Q: What is the target?

A: It is the resolvase/invertase-type recombinase catalytic domain-containing protein from Actinomadura, possibly just one domain of it. The site is largely helical, with neighbouring strands and loops.

Q: Here is the target sequence: MSSIRPDGGTVRKTDHPDQNGTELHTDKTRGTVRFAFYGCTPQRAETGRITHVQRAQQRAVAQEVIKQCGGQIVAEFFDTYTRHWTADIPPDTHRPWGQRPHARALIDALTTDTFDAVVIGDLSAATFGSTSVWDVVELLRQHHKTLWAPGIEGALDPDDLAQLLLVKVVTGTSIPRLRSADQ

And here is the starting design, a 70-residue minibinder: QFLFFFLRNGKNQATLRAMAAIMKKLQAYIKKALKDSGGDPDDIFDLLMKDEDFRKKKNQLKSLYKRLMQ

Predicted starting complex, target first:
């Protein structure tokens, strides 16, 4: 008669990363700028492998951007977005950025002390949906955080006219109203 | 296959470097146009979009973004 050892197996699972596009990374280096990576890609019928490739490629671009300040990515937020109307439901490209699940998670995390800045790997008309790039910059500023993007030296600066024009060229985003001399 | 992934990672980095170089050239072009103009920012945008070299660089950047997103 075989005996079966009672299995006292308490299996402790570590916290699972958010497999739908939110991951947290922790680094012990103090004084280093901590970045949350945000990215997005069009929703496709064959989304899984393409999503992983697009996320990796955009993260690599973001990693190059933050090298200019010796920063590191400590959190990741990645969305898919729709580009076409379904009946009367507008696509994600026509809706506020914060309605995207992982953009919402990033925005909710702004009140925490987990990252100092946000970096994107792809700045396009679709990146923030109907929310202008400069409205995202202002939202982050309200939480003492900055936005970094490829091709721009340092954080996006809404007072830099050359950056306003470059962003307009790249994304089509209208130039926000310029501050007059009474600023 | 590791060789395939290695070659893909190297191609992505070359594309990223080319994109950064073009962005710097576009930014320099914009700064020069701003210095040379005493006009409205919207007028400067229209001037830039009429410039053939500026448009070629903008289109080149767009092509590189497409290649990166493949």
């Amino acid at each position: 008669m075989s005996s079966i050892r009672p299995d006292g197996g308490t299996v402790r699972k570590t916290d699972h990363p958010d497999q739908n596009g939110t991951e947290l990374h922790t680094d012990k280096t103090r004084g280093t700028v901590r970045f949350a990576f945000y990215g997005c890609t069009p929703q496709r019928a064959e989304t899984g492998r393409i999503t992983h490739v697009q996320r990796a490629q955009q993260r690599a671009v973001a990693q190059e951007v933050i090298k200019q300040c010796g920063g590191q990515i400590v959190a990741e937020f990645f969305d898919t977005y729709t580009r076409h109307w379904t009946a009367d439901i507008p696509p994600d490209t026509h809706r506020p950025w914060g309605q995207r699940p992982h953009a919402r998670a990033l925005i909710d995390a702004l009140t925490t002390d987990t990252f100092d800045a946000v970096v994107i790997g792809d700045l396009s008309a679709a990146t923030f949906g109907s929310t202008s790039v400069w409205d995202v910059v202002e939202l982050l500023r309200q939480h003492h955080k900055t936005l970094w993007a490829p091709g721009i030296e340092g954080a996006l600066d809404p007072d830099d006219l050359a950056q306003l024009l470059l962003v307009k060229v790249v994304t089509g985003t209208s130039i926000p109203r310029l501050r007059s001399a009474d600023q | 296959q590791f060789l395939f992934f290695f070659l893909r990672n190297g191609k992505n980095q070359a594309t990223l470097r080319a994109m950064a170089a073009i962005m710097k050239k576009l930014q320099a072009y914009i700064k020069k146009a701003l210095k040379d103009s005493g006009g409205d920012p919207d007028d400067i945008f229209d001037l830039l979009m009429k410039d053939e070299d500026f448009r070629k660089k903008k289109n080149q950047l767009k092509s590189l973004y497409k290649r990166l997103m493949q």

How do they fit together?

A: The binder's three helices meet a hydrophobic stretch of the target comprising Leu161, Ala162, Leu165, Leu166, Val169 and Val170. Its first helix also reaches target Val61. All structures and outcomes here are computed estimates of binding, not measurements. Each variant is compared with the baseline, the best design so far.

Q: What happens with Asn12Gln and Leu34Phe, both in the binder's first helix?

A: The pair scores below the starting design and is dropped. Originally, Asn12 only grazes target Gln57, while Leu34 rests against target Leu161, Ala162 and Leu165. The variant has no reliably predicted pose. A phenyl ring may be too bulky for that patch, but neither substitution is isolated.

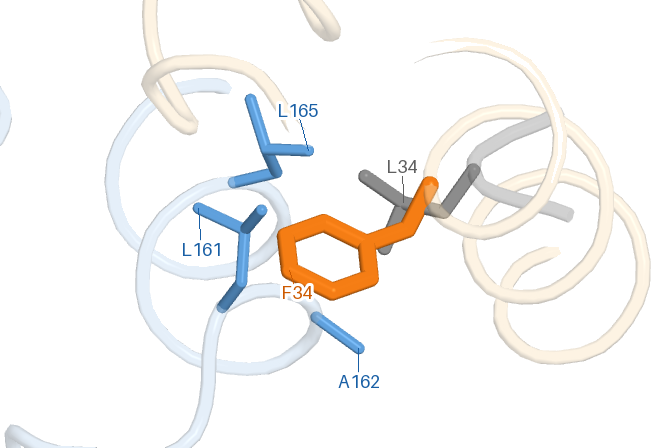
Leu34Phe, overlaid on the earlier design's pose near target Leu161, Ala162 and Leu165, with the old side chain gray, the new one orange and target residues blue. The close-ups each come from a single predicted structure, whose polar contacts are dashed; only those that persist from model to model count as bonds in the text.

Q: And Phe54Tyr, in the third helix?

A: It underperforms in silico, so phenylalanine stays. Phe54 sits against target Val169, which tyrosine hardly reaches, and binder Met23 loses contact with target Gly151. The added hydroxyl plausibly makes the ring a poorer fit beside this nonpolar residue.

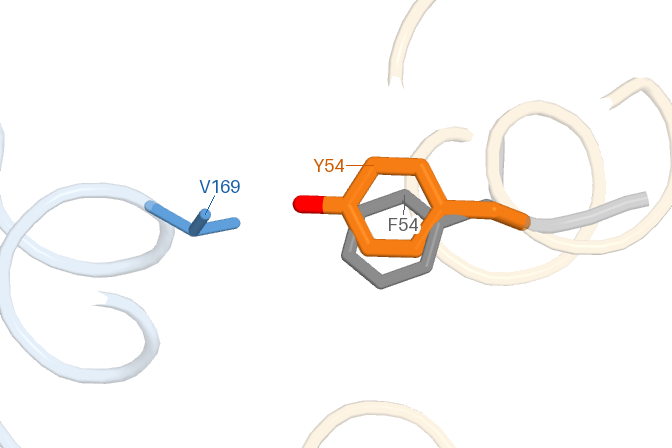
Phe54Tyr beside target Val169.

Q: What about Leu16Asn, in the first helix?

A: Predicted affinity is higher, and this becomes the baseline. Leucine leans on target Val61, whereas asparagine only brushes Val61 and Gln57. The gains appear elsewhere: binder Gln27 hydrogen-bonds to the backbone of target Gly151, binder Tyr65 hydrogen-bonds to target Asp122, and binder Ile44 meets target Leu165. Giving up a local contact may let the whole binder settle better.

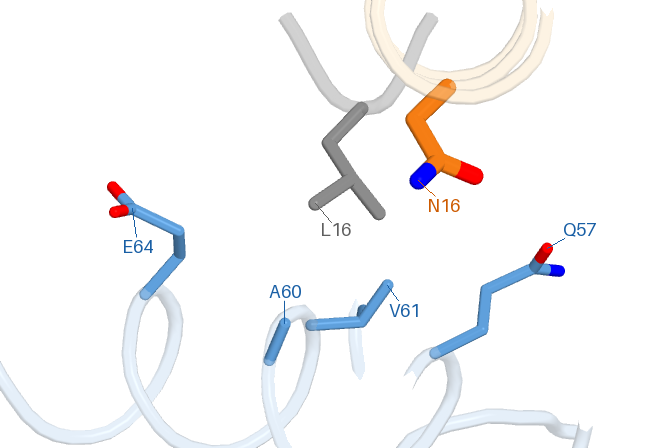
Leu16Asn with target Gln57, Ala60, Val61 and Glu64.

Q: How does Met23Ile fare, further along that helix?

A: It is expected to hurt and is not kept. Methionine spans target Leu166 and Val170, while isoleucine retains only Leu166. Both are hydrophobic, so the shorter, branched side chain probably lacks the necessary reach.

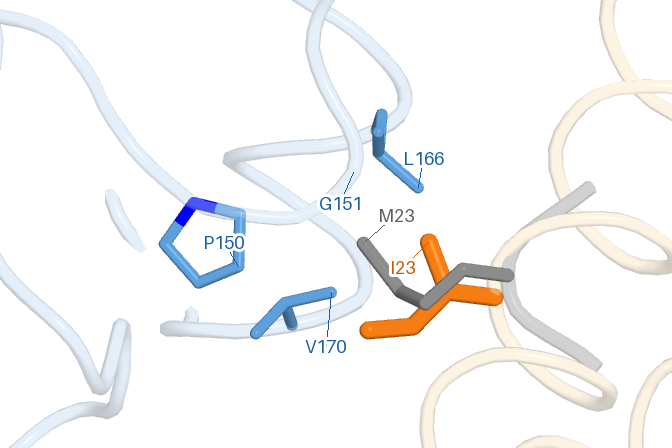
Met23Ile among target Pro150, Gly151, Leu166 and Val170.

Q: Suppose Asn12Thr is combined with Phe45Glu, in the second helix?

A: That variant scores below the baseline and is set aside. Thr12 still contacts target Gln57 but lacks asparagine's hydrogen bond to it. Glu45 forms a salt bridge with target Lys168 yet gives up phenylalanine's contact with target Val169. Binder Gln27 also loses its bond to target Gly151. The new charge pair apparently cannot offset these losses, though the blame cannot be divided between the substitutions.

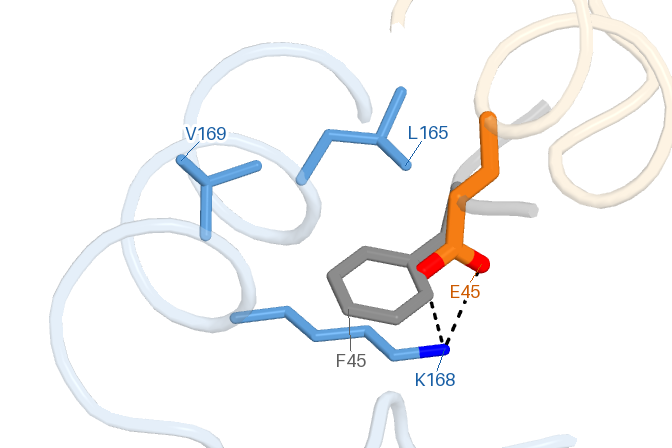
Phe45Glu near target Leu165, Lys168 and Val169.

Q: What does Leu68Thr do, near the binder's C-terminus?

A: It is predicted to be tolerated, with no real gain, so leucine remains. Threonine loses the contact with target Gln57 but keeps the hydrogen bond to target Gln54. That bond uses the binder's backbone, which may explain why the side chain matters little.

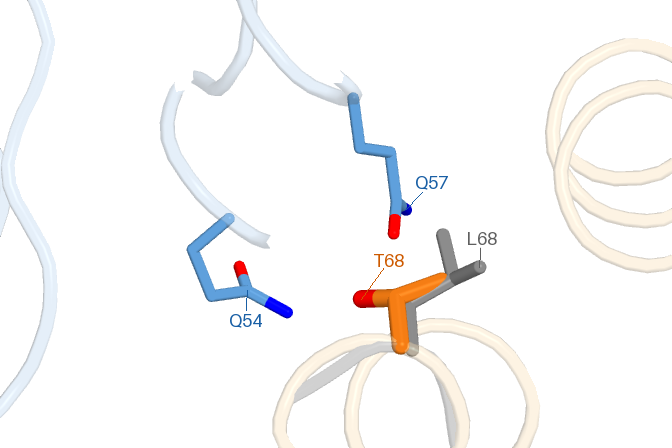
Leu68Thr alongside target Gln54 and Gln57.

Q: And Gln1Pro, at the other end?

A: This outperforms the baseline in silico and is carried forward. Neither residue makes a lasting contact with the target, although binder Phe45 now also meets target Leu165. Proline might influence how the first helix begins, but the contacts offer no direct explanation.

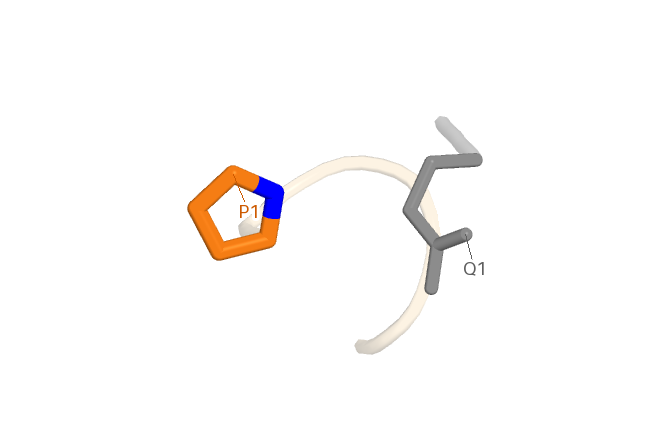
Gln1Pro, with the old binder overlaid on the new pose and no target residue close enough to draw.

Q: How about Gln27Lys, in the first helix?

A: The substitution is predicted to be advantageous and joins the baseline. Like glutamine, lysine hydrogen-bonds to the backbone of target Gly151 and lies against target Leu166. Elsewhere, binder Phe4 gains target Arg49 and binder Pro41 gains target Ile175, while binder Met23 loses Gly151. A charged amine on a long, flexible chain may suit the backbone carbonyl better, though the local contacts are unchanged.

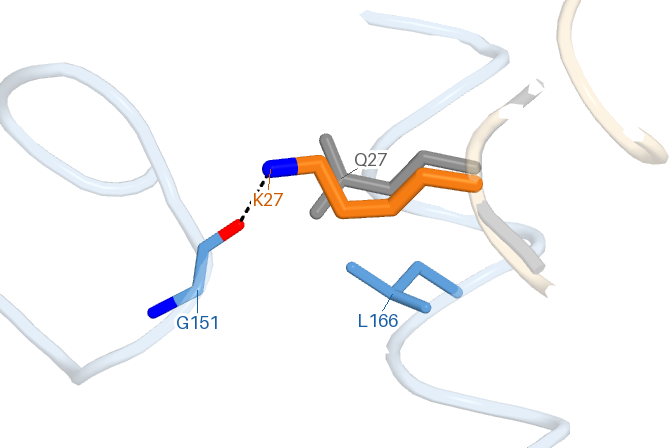
Gln27Lys with target Gly151 and Leu166.

Q: What comes of Asn9Trp in the first helix together with Tyr65Gln in the third?

A: The pair scores above the baseline, and both are kept. Asn9 makes a backbone hydrogen bond to target Gln57, whereas tryptophan spreads across target Ala56, Gln57 and Ala60. Tyr65 hydrogen-bonds to target Asp122 and Ser124, while glutamine bonds instead to the backbone of target Leu123 and Val170. Binder Leu61 also gains Val170, and binder Met23 regains target Gly151. Broader packing or the new bonds could be responsible, and this variant cannot distinguish them.

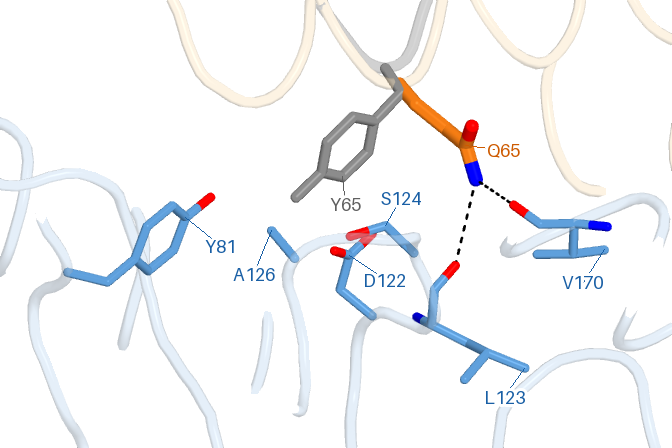
Tyr65Gln among target Tyr81, Asp122, Leu123, Ser124, Ala126 and Val170.

Q: What if the binder then takes Lys27Ile?

A: Predicted affinity is far lower, so lysine stays. Isoleucine preserves the contact with target Leu166, but its side chain cannot hydrogen-bond to the backbone of target Gly151. Both glutamine and lysine can, which points to that bond as an important anchor.

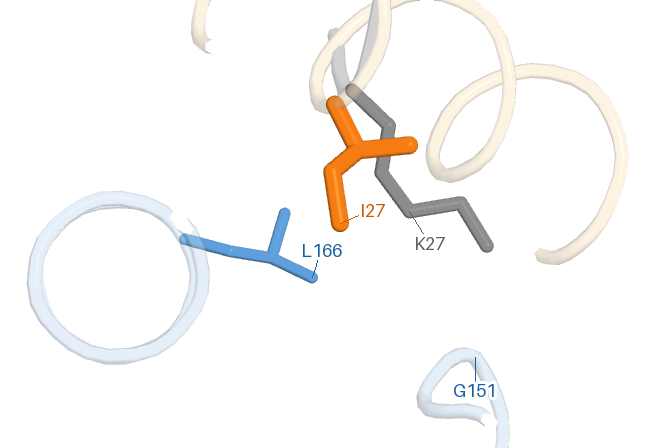
Lys27Ile next to target Gly151 and Leu166.

Q: And Ile44Ala, in the second helix?

A: It scores about level with the baseline and is not adopted. Isoleucine rests on target Leu165, which alanine scarcely contacts. Binder Pro41 loses target Ile175, binder Phe45 loses target Val169, and the salt bridge from binder Asp42 to target Lys168 disappears. The contacts do not explain why this costs so little.

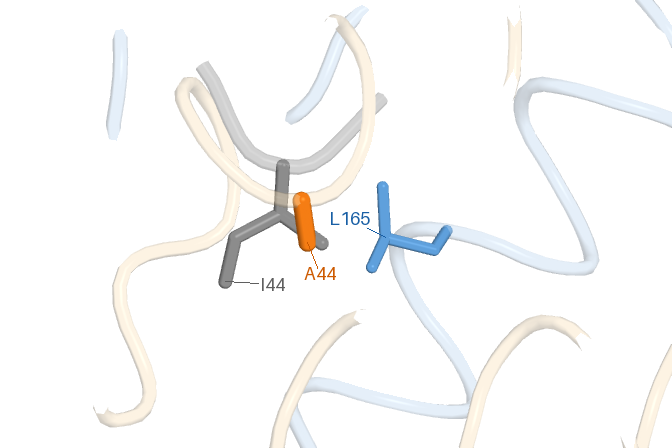
Ile44Ala beside target Leu165.

Q: What happens when Met23Asp accompanies Phe45Tyr?

A: Together they are predicted to be severely damaging, and both are discarded. In the baseline, Met23 contacts target Gly151, Leu166 and Val170, and Phe45 covers target Leu165, Lys168 and Val169. No dependable pose emerges for the variant. Placing a short, charged side chain against hydrophobic residues is a likely problem, but the tyrosine may contribute too.

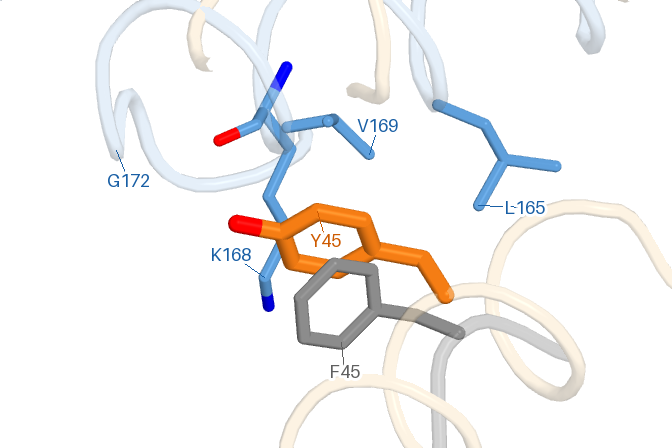
Phe45Tyr, overlaid on the earlier design's pose, near target Leu165, Lys168, Val169 and Gly172.

Q: How does Phe54Trp compare, in the third helix?

A: It underperforms in silico and is left out. Tryptophan still meets target Val169, but binder Leu34 loses target Leu165, binder Pro41 loses target Ile175, and binder Asp42 loses its salt bridge to target Lys168. New contacts with target Ala56 and Gln54 evidently do not compensate. Considered alongside tyrosine, this suggests the position suits a plain phenyl ring more than a larger, partly polar one.

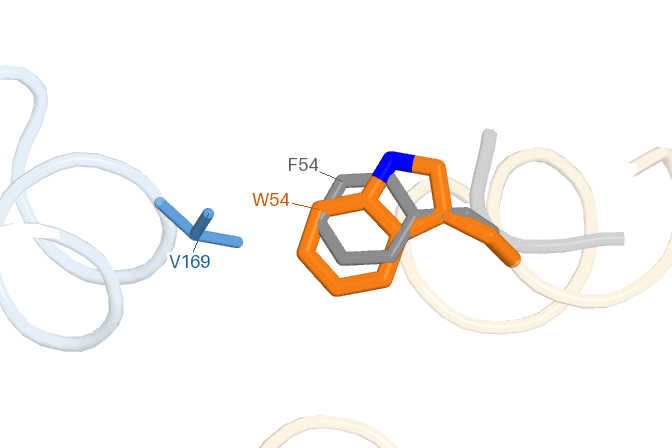
Phe54Trp beside target Val169.

Q: What about Asn12Ser, in the first helix?

A: Predicted affinity is essentially unchanged, and asparagine is retained. In this baseline Asn12 contacts target Gln57 without hydrogen-bonding to it, and serine does the same. Either small polar residue seems adequate.

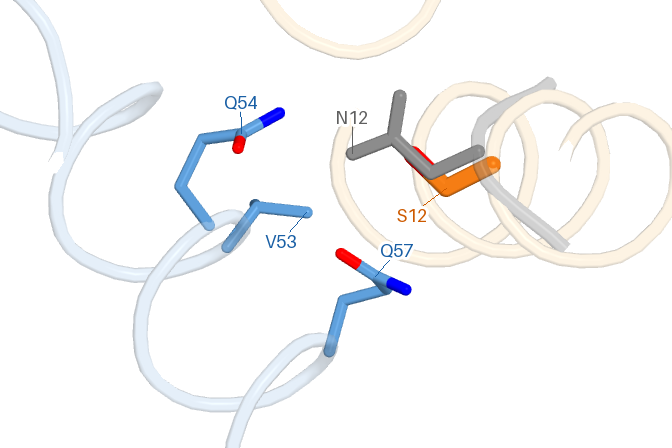
Asn12Ser near target Val53, Gln54 and Gln57.

Q: And Phe45Gln with Met69Tyr, in the second and third helices?

A: The combination is expected to hurt, so the baseline stands. Gln45 hydrogen-bonds to target Lys168 but loses phenylalanine's contacts with target Leu165 and Val169. Tyr69 keeps methionine's contacts with target Thr41, Pro42, Arg44 and Asp122, and adds hydrogen bonds to target Gln58 and Asp122. The binder also loses contact with target Ile50 and Ile175, and its salt bridge to Lys168. Lost hydrophobic packing may outweigh the new polar bonds, though neither substitution is assessed alone.

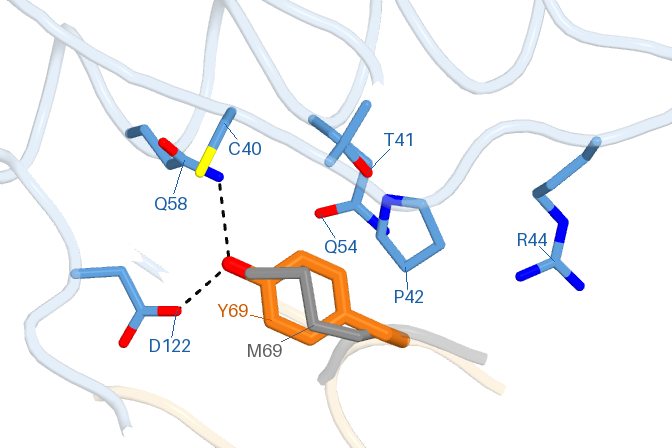
Met69Tyr among target Cys40, Thr41, Pro42, Arg44, Gln54, Gln58 and Asp122.

Q: What does Trp9Leu do, in the first helix?

A: It is predicted to be tolerated without improving matters, so tryptophan stays. Leucine keeps target Gln57 but loses Ala56 and Ala60. Meanwhile, binder Phe5 picks up Ala56, and binder Arg8 no longer lies near the like-charged target Arg44. These shifts may offset the loss, and the large ring appears dispensable.

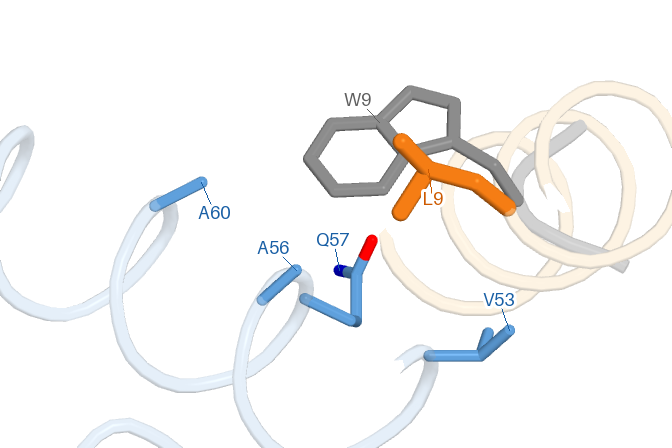
Trp9Leu with target Val53, Ala56, Gln57 and Ala60.

Q: And Phe4Met, near the start of that helix?

A: The variant scores much the same as the baseline and is not taken up. Phenylalanine contacts target Arg49 and Ile50, and methionine keeps only Ile50. The contact with the arginine therefore seems to add little.

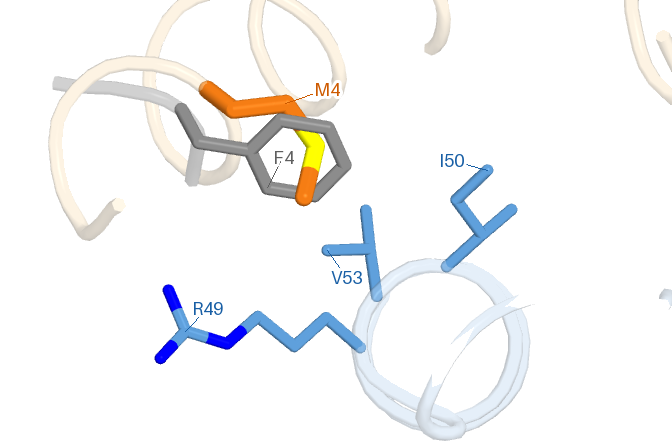
Phe4Met near target Arg49, Ile50 and Val53.

Q: Which design is best overall?

A: The one carrying Gln1Pro, Asn9Trp, Leu16Asn, Gln27Lys and Tyr65Gln. It scores far above the starting design, and its interface is predicted with confidence.

Its sequence is: PFLFFFLRWGKNQATNRAMAAIMKKLKAYIKKALKDSGGDPDDIFDLLMKDEDFRKKKNQLKSLQKRLMQ

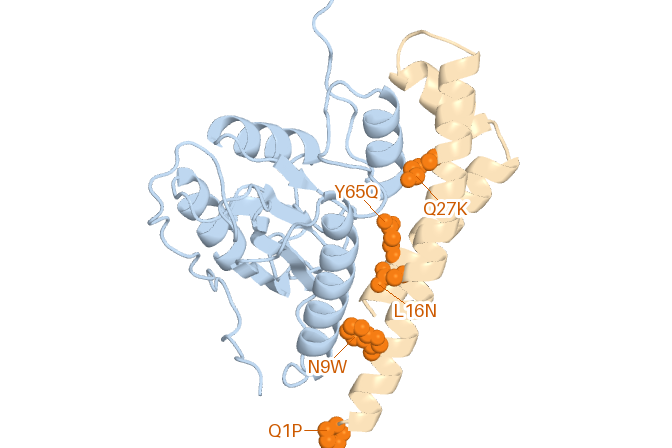
The whole final complex, with the target pale blue, the binder pale orange and side chains that differ from the start as orange spheres.

Q: What does this target want from a binder?

A: The predictions favor hydrophobic coverage of the target surface from Leu161 to Val170, supported by hydrogen bonds to the target's backbone. Binder position 27 needs a long donor that reaches target Gly151, preferably lysine. Position 23 suits methionine's nonpolar reach to target Leu166 and Val170, and position 54 suits phenylalanine against target Val169. Binder Ile30, Leu34 and Phe45 complete that coverage, although Ile30 is never varied and the other two change only in pairs.

Beyond this patch, the predictions favor asparagine over leucine at binder position 16, proline at position 1, and Gln65, bonded to the target's backbone, in combination with Trp9. Binder positions 4, 9, 12, 44 and 68 each tolerate a smaller side chain.

They disfavor removing the donor at position 27, replacing Met23 with something shorter, and enlarging the ring at position 54. Variants that trade Phe45's packing for polar bonds to target Lys168 also score lower, so an added hydrogen bond or salt bridge does not guarantee higher predicted affinity.